A lone phenylalanine sits on a strand of the target, amid the nonpolar side chains and loop backbone that make up much of this site. The target is the asymmetrical bis(5'-nucleosyl)-tetraphosphatase of a Planctomycetota bacterium, and the binder is a 63-residue minibinder that meets it with two helices and an N-terminal loop.

Target sequence: MTPNAYAPATTSDVVAAGLILRRDTPKGFRWLLLRASKHGEWGFPKGHQDRGETPIQTALRECAEECGIALVAIEGKPLEATYRLPNGKTKSVIYFPAVTSQGEIEISDEHHDHAWLSARETINRLPHANLVLLFRAYLHSLGKG

Starting binder: MKAFKKMSDEELDKQAKEEEKRYQDTVKKVKEGKKSKEEAELQYDAYQFFLRLAKEKKKERKQ

The predicted pose of the binder on its target:
Amino acid sequence: MTPNAYAPATTSDVVAAGLILRRDTPKGFRWLLLRASKHGEWGFPKGHQDRGETPIQTALRECAEECGIALVAIEGKPLEATYRLPNGKTKSVIYFPAVTSQGEIEISDEHHDHAWLSARETINRLPHANLVLLFRAYLHSLGKG
Amino acid sequence: MKAFKKMSDEELDKQAKEEEKRYQDTVKKVKEGKKSKEEAELQYDAYQFFLRLAKEKKKERKQ
Repeated sequence: MTPNAYAPATTSDVVAAGLILRRDTPKGFRWLLLRASKHGEWGFPKGHQDRGETPIQTALRECAEECGIALVAIEGKPLEATYRLPNGKTKSVIYFPAVTSQGEIEISDEHHDHAWLSARETINRLPHANLVLLFRAYLHSLGKG
Repeated sequence: MKAFKKMSDEELDKQAKEEEKRYQDTVKKVKEGKKSKEEAELQYDAYQFFLRLAKEKKKERKQ
């Protein structure tokens, strides 16, 4: 059995995983954000880790479930956002850079909107500073080349 | 996983093959010092994910 290629920090109590998912268009790269039905916030596709999953498997499954995109290639090193929850527990969300050729979305009932955004639009749409910082770090690494 | 169930056996096999190639290309770059072993492990895990889906889809259809 091959060990998990990536695991979260050992101190995290709750683990979720998601994708910084881009596609190439004639006007440049676009990134997918979804808007949750419950609280109205925009974010990357992500979800809670199921028993027996690695973080990358969680991210791939949740993307397919939430937005109908199945044809995804993982690209580059993951980035991690860590949160302190009100109950004192630590939550980690591990985001994998990824690419798709699919533009069509079948959003789940858990979300009521989606958008394929430029880098600038993504920065402006993200609701939390830690996600903005994470996305800026991703863009910096993407530009190295 | 509804999106994956809509994919045909051929589409899943093609995806698994593409992921295998990405894994092999990444391993080559690790040997060249251009990528880390951790990057190859991630690509291996993604490849195994799609390979398992392709196998499970074929098993479900036969049943």

All structures and binding effects described here come from computation, and none has been measured. Each round mutates the working design, the best binder so far, and is judged against it.

## Round 1: Position 38

The mutation E38→S shortens a glutamate on the binder's second helix that only grazes target A5. Introduced into the binder, it gives a predicted affinity that is essentially conserved. The serine finds no lasting partner, although binder F49 picks up target R61. The glutamate probably contributes little, and the working design is unchanged.

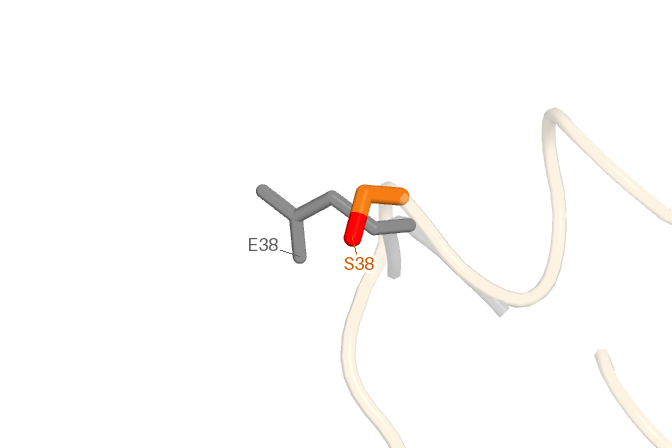
E38→S, with no target residue near enough to draw; close-ups show the old side chain in gray, the new in orange and target residues in blue. The close-ups each come from a single predicted structure, whose polar contacts are dashed; the text goes by what most predictions agree on, which may be fewer bonds.

## Round 2: Position 42

Binder L42, on the second helix, rests against target Y6, P78 and F96, and L42→I moves its branch point closer to the backbone. The variant's predicted engagement with the target intensifies. Isoleucine keeps those partners and adds target I56. Since the two residues are isomers, the gain probably comes from a shape better matched to this hydrophobic patch. I42 enters the working design.

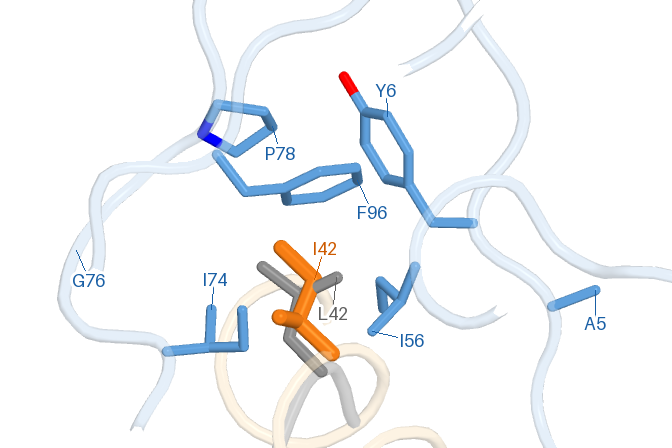
L42→I among target Y6, I56, P78, F96 and their neighbors.

## Round 3: Position 49

F49→A removes a ring from the binder's second helix that lies against Q57 and L60 on the target's helix. Once it is made, the binder is expected to grip more loosely than the working design does. The variant cannot be placed on the target with confidence, so its contacts are unknown. A methyl group presumably cannot cover the surface that the ring buries, and F49 stays.

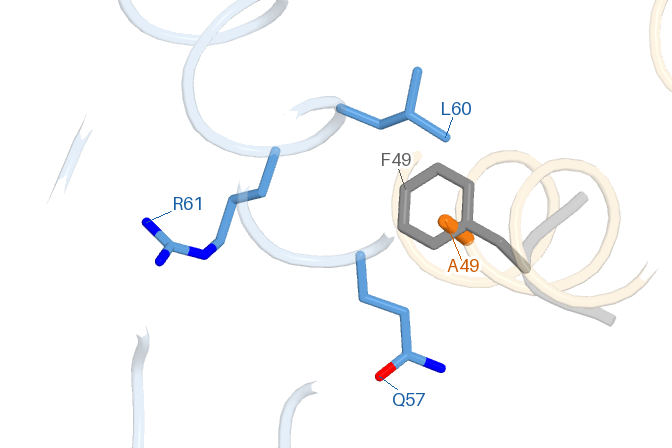
F49→A beside target Q57, L60 and R61.

## Round 4: Positions 19 and 45

The binder is altered by E19→F and D45→E. On its first helix, E19 only brushes target V72 and A73; on its second, D45 lies against target T54 and I56. The modelled grip is thereby tightened greatly.

F19 settles against target I74. E45 keeps the aspartate's contacts and hydrogen bonds to target T54, while its backbone bonds to target Q57. Binder F49 also reaches target R61. A ring plausibly suits the nonpolar strand better than a carboxylate, and the longer acid may reach T54 more easily. The credit cannot be divided between the mutations, and both are carried forward.

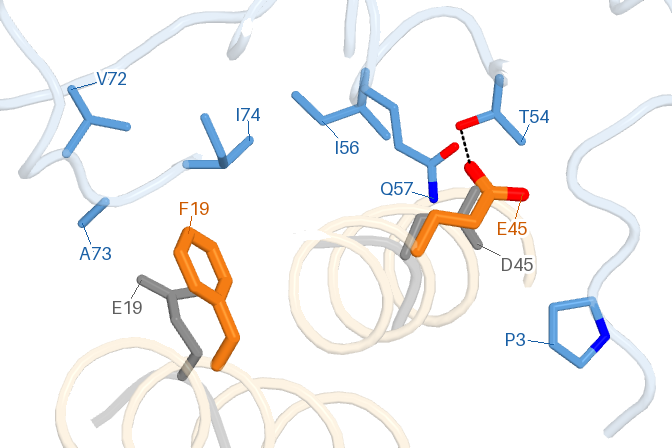
E19→F and D45→E with target T54, I56, Q57, V72, A73 and I74.

## Round 5: Position 36

S36→T adds a methyl group to a binder loop residue that makes glancing contact with target K77. The resulting affinity is predicted to be about the same. Threonine is just as marginal a neighbor for K77, so the extra carbon seems to bury little. The working design keeps S36.

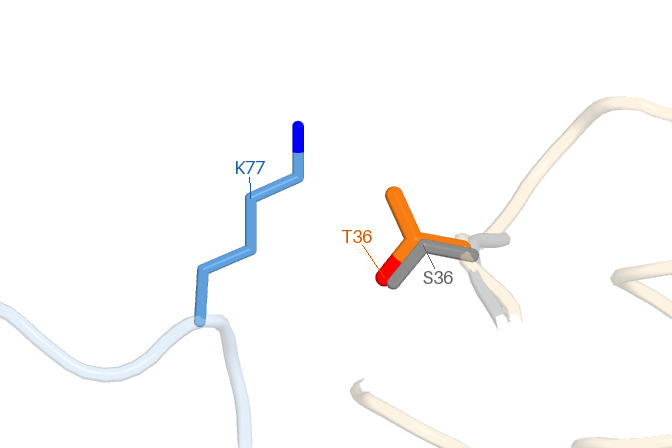
S36→T near target K77.

## Round 6: Positions 45 and 49

E45→K reverses the charge of the binder residue that engages target T54, I56 and Q57, while F49→Y adds a hydroxyl to the ring lying across target Q57, L60 and R61. This variant's computed engagement fades.

K45 touches only T54 and makes neither of the glutamate's hydrogen bonds. Y49 keeps Q57 and L60 but loses R61, and binder A3 gains target E65. Lysine's amine cannot accept a hydrogen bond as a carboxylate does, which could explain the decline, but the tyrosine may share the blame. Neither mutation is kept.

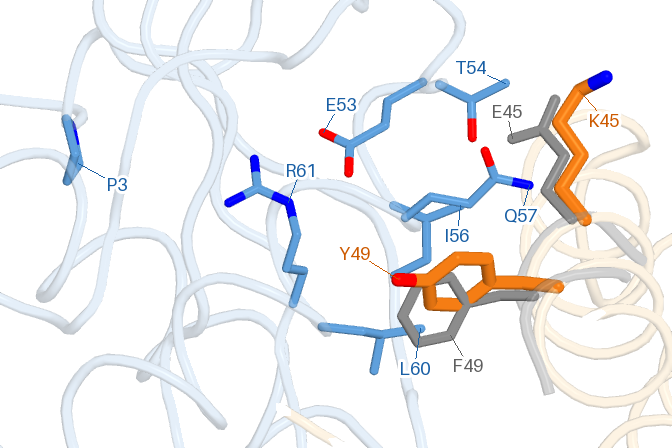
E45→K and F49→Y beside target T54, I56, Q57, L60 and R61.

## Round 7: Position 42

In the working design, I42 contacts target I56, P78 and F96, and I42→V trims it by one carbon. With this mutation, the binder is expected to hold the target about as tightly as before. Valine loses P78 but retains I56 and F96. Both side chains branch at the β carbon, unlike leucine, which suggests that this shape matters more than length. I42 remains.

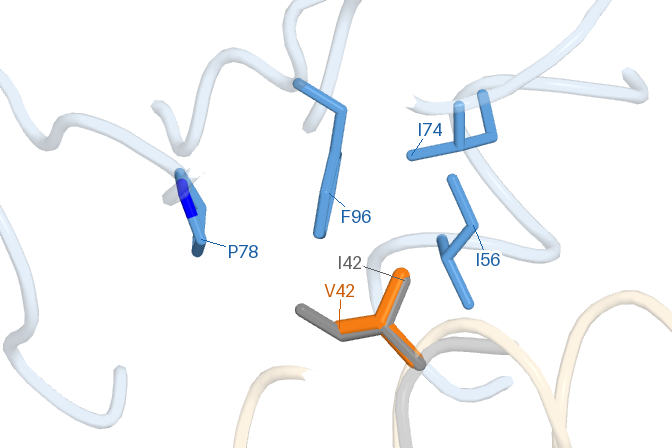
I42→V with target I56, I74, P78 and F96.

## Round 8: Position 3

A3→N places an amide in the binder's N-terminal loop, where alanine nestles against target A64 and G68. The predicted grip is thereby loosened. Yet N3 keeps both contacts, adds target E65 and hydrogen bonds to the backbone of A64 and E65, while binder R22 bonds to the backbone of target V72. These contacts do not explain the loss, though new hydrogen bonds need not repay the cost of stripping water from polar groups. A3 is retained.

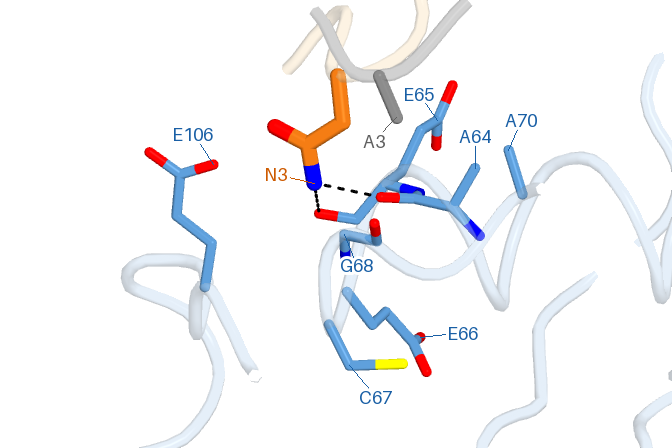
A3→N near target A64, E65, G68 and A70.

## Round 9: Positions 38 and 39

E38→W and E39→Q replace adjacent glutamates on the binder's second helix, which in the working design touch target P78 and K77, respectively. Together they give a modelled affinity that is compromised.

W38 spreads over target A5, Y6, K77 and P78, whereas Q39 has no persistent partner. Binder F19 and R22 also gain contacts with target V72. Removing negative charge beside K77 may cost more than the indole returns, or the indole may fit awkwardly; the pair cannot distinguish these explanations. Both glutamates stay.

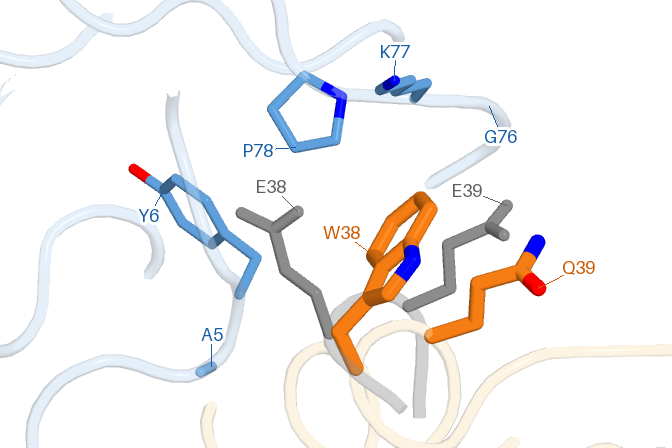
E38→W and E39→Q with target A5, Y6, K77 and P78.

## Round 10: Positions 3 and 4

A3→H and F4→L both fall in the binder's N-terminal loop, where A3 meets target A64 and G68, and F4 meets target R61, A64 and A70. The variant's predicted engagement remains steady. H3 touches only G68, and L4 only A64. The lost contacts appear to matter little, and the loop can evidently accommodate some larger residues at position 3. The working design is unchanged.

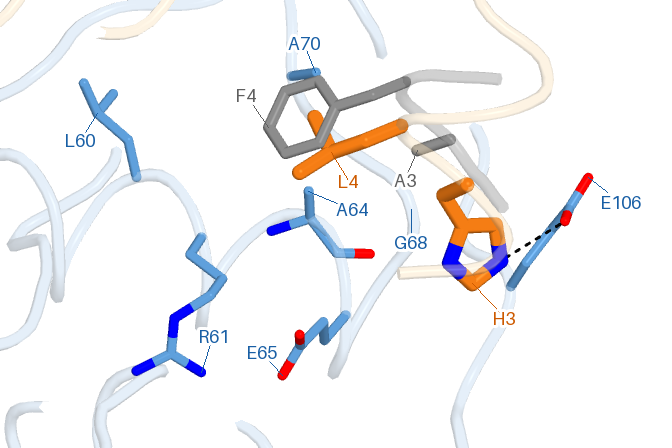
A3→H and F4→L beside target R61, A64, G68 and A70.

## Round 11: Positions 45 and 50

E45→R and F50→K put positive charges on the binder's second helix, replacing the acid that bonds to target T54 and a ring that covers target L60. Once they are made, the binder is expected to hold on more weakly.

R45 still touches T54 and keeps the backbone bond to target Q57, but loses the T54 hydrogen bond and contact with target I56. K50 leaves L60 and bonds to the backbone of target A70. Binder F19 loses target I74, while R22 gains a bond to the target's V72 backbone. Polar gains seem not to offset the lost packing, though neither mutation can be singled out. Both are discarded.

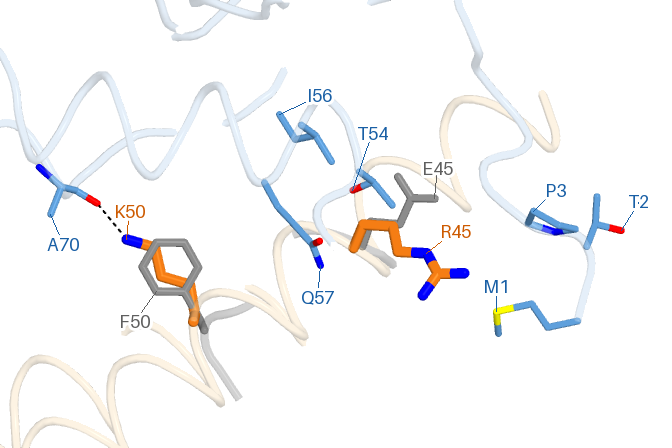
E45→R and F50→K with target T54, I56, Q57 and A70.

## Round 12: Positions 3 and 43

The binder is altered by A3→V, beside target A64 and G68, and by Q43→K, at a second-helix glutamine that hydrogen bonds to the backbone of target I74. Its computed grip is thereby loosened sharply.

V3 preserves the alanine's contacts, but K43 loses the hydrogen bond and scarcely reaches I74. An amide can both donate and accept hydrogen bonds, which suits a strand's exposed backbone, so its loss is the more visible explanation. A cost from valine cannot be excluded, and neither mutation is adopted.

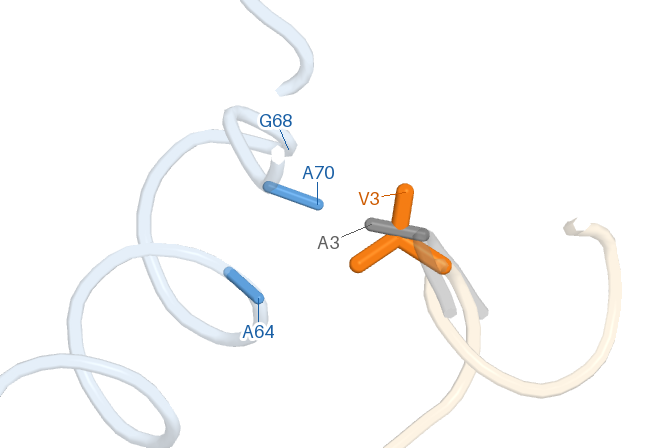
A3→V beside target A64, G68 and A70.

## Round 13: Position 38

E38→Q neutralizes the binder glutamate next to target P78 while keeping its length. Introduced alone, it leaves the predicted affinity about level. Q38 slips away from P78 and only skims target A5. As with serine in round 1, the charge here seems dispensable. E38 stays.

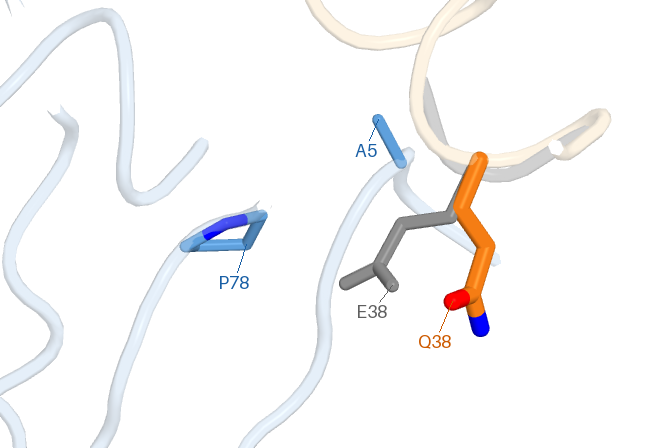
E38→Q near target A5 and P78.

## Round 14: Position 4

F4→L, now made by itself, replaces the binder ring that contacts target R61, A64 and A70. Modelled engagement with the target holds steady. Leucine keeps R61 and A64 and gives up A70, so a smaller nonpolar group apparently suffices. This also suggests that A3→H in round 10 is roughly neutral. The working design keeps F4.

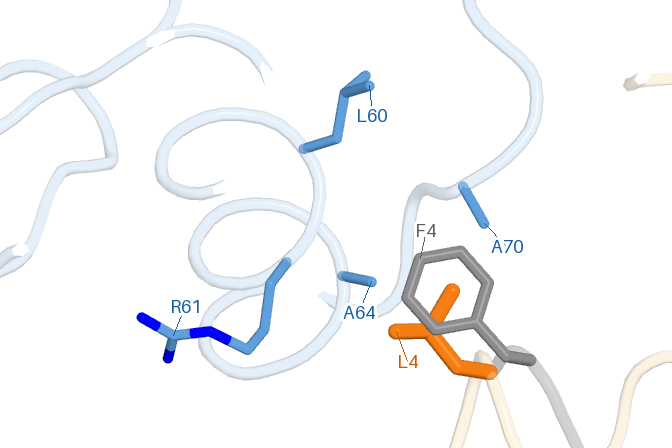
F4→L with target L60, R61, A64 and A70.

## Round 15: Position 44

Y44→F removes the hydroxyl from a residue on the binder's second helix that has no sustained contact with the target. The binder is then expected to grip about as firmly as the working design does. Phenylalanine likewise stays out of the interface, which probably accounts for the indifference. Y44 remains.

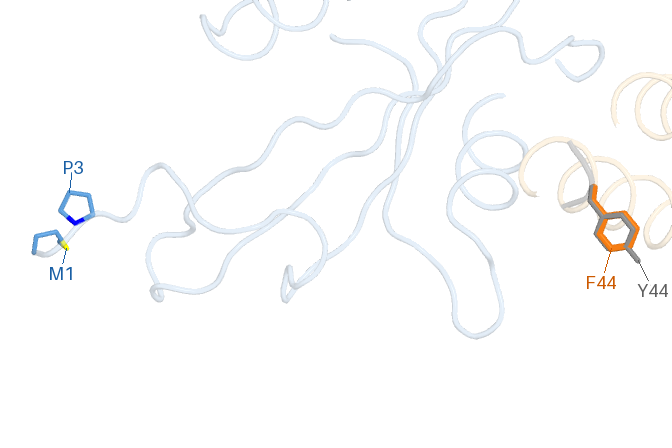
Y44→F with target M1 and P3.

## Round 16: Position 7

The binder is altered by M7→Y in its N-terminal loop, where methionine leans on target L71. Its predicted grip is thereby tightened.

Y7 lies against target A70 and L71 and hydrogen bonds to target Q102 and to the backbone of G68 and A70. Binder K6 gains a bond to the target's G68 backbone and packing against E106, and binder A3 reaches target E65. Tyrosine likely suits this loop because it preserves nonpolar contact while adding a polar group. Y7 joins the working design.

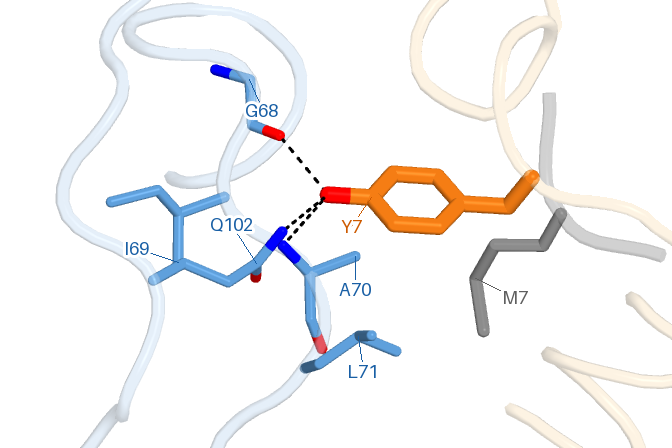
M7→Y with target G68, I69, A70, L71 and Q102.

## What this target wants

The best design carries M7→Y, E19→F, L42→I and D45→E. It is predicted to bind far better than the starting binder, with a confidently modelled interface.

Final binder: MKAFKKYSDEELDKQAKEFEKRYQDTVKKVKEGKKSKEEAEIQYEAYQFFLRLAKEKKKERKQ

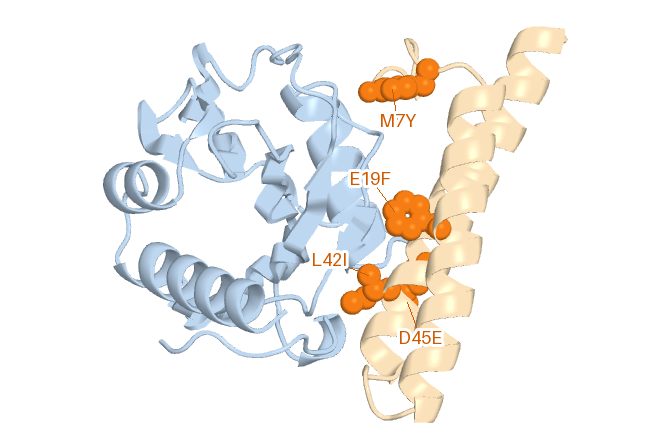
The final complex, with the target in pale blue, the binder in pale orange and side chains that differ from the start as orange spheres.

The predictions favor nonpolar packing along the binder's second helix: isoleucine or valine at 42 against target I56 and F96, and phenylalanine at 49 across target Q57, L60 and R61. In the N-terminal loop they favor tyrosine at 7, which combines packing with hydrogen bonds around target G68 to L71.

With support only from paired mutations, they also favor binder F19 over target V72 and I74, F50 against target L60, E45 bonded to target T54, and Q43 bonded to the target's I74 backbone. Binder K6, Q15 and R22 add polar links in the model but are untested.

Binder positions 4, 36, 38 and 44 tolerate modest substitutions without predicted gain. The predictions argue against alanine at 49 and asparagine at 3 and, less directly, against positive charge at 43, 45 or 50 and tryptophan at 38 paired with glutamine at 39. They favor additions that preserve the existing packing and hydrogen bonds, since extra contacts alone do not ensure a better design.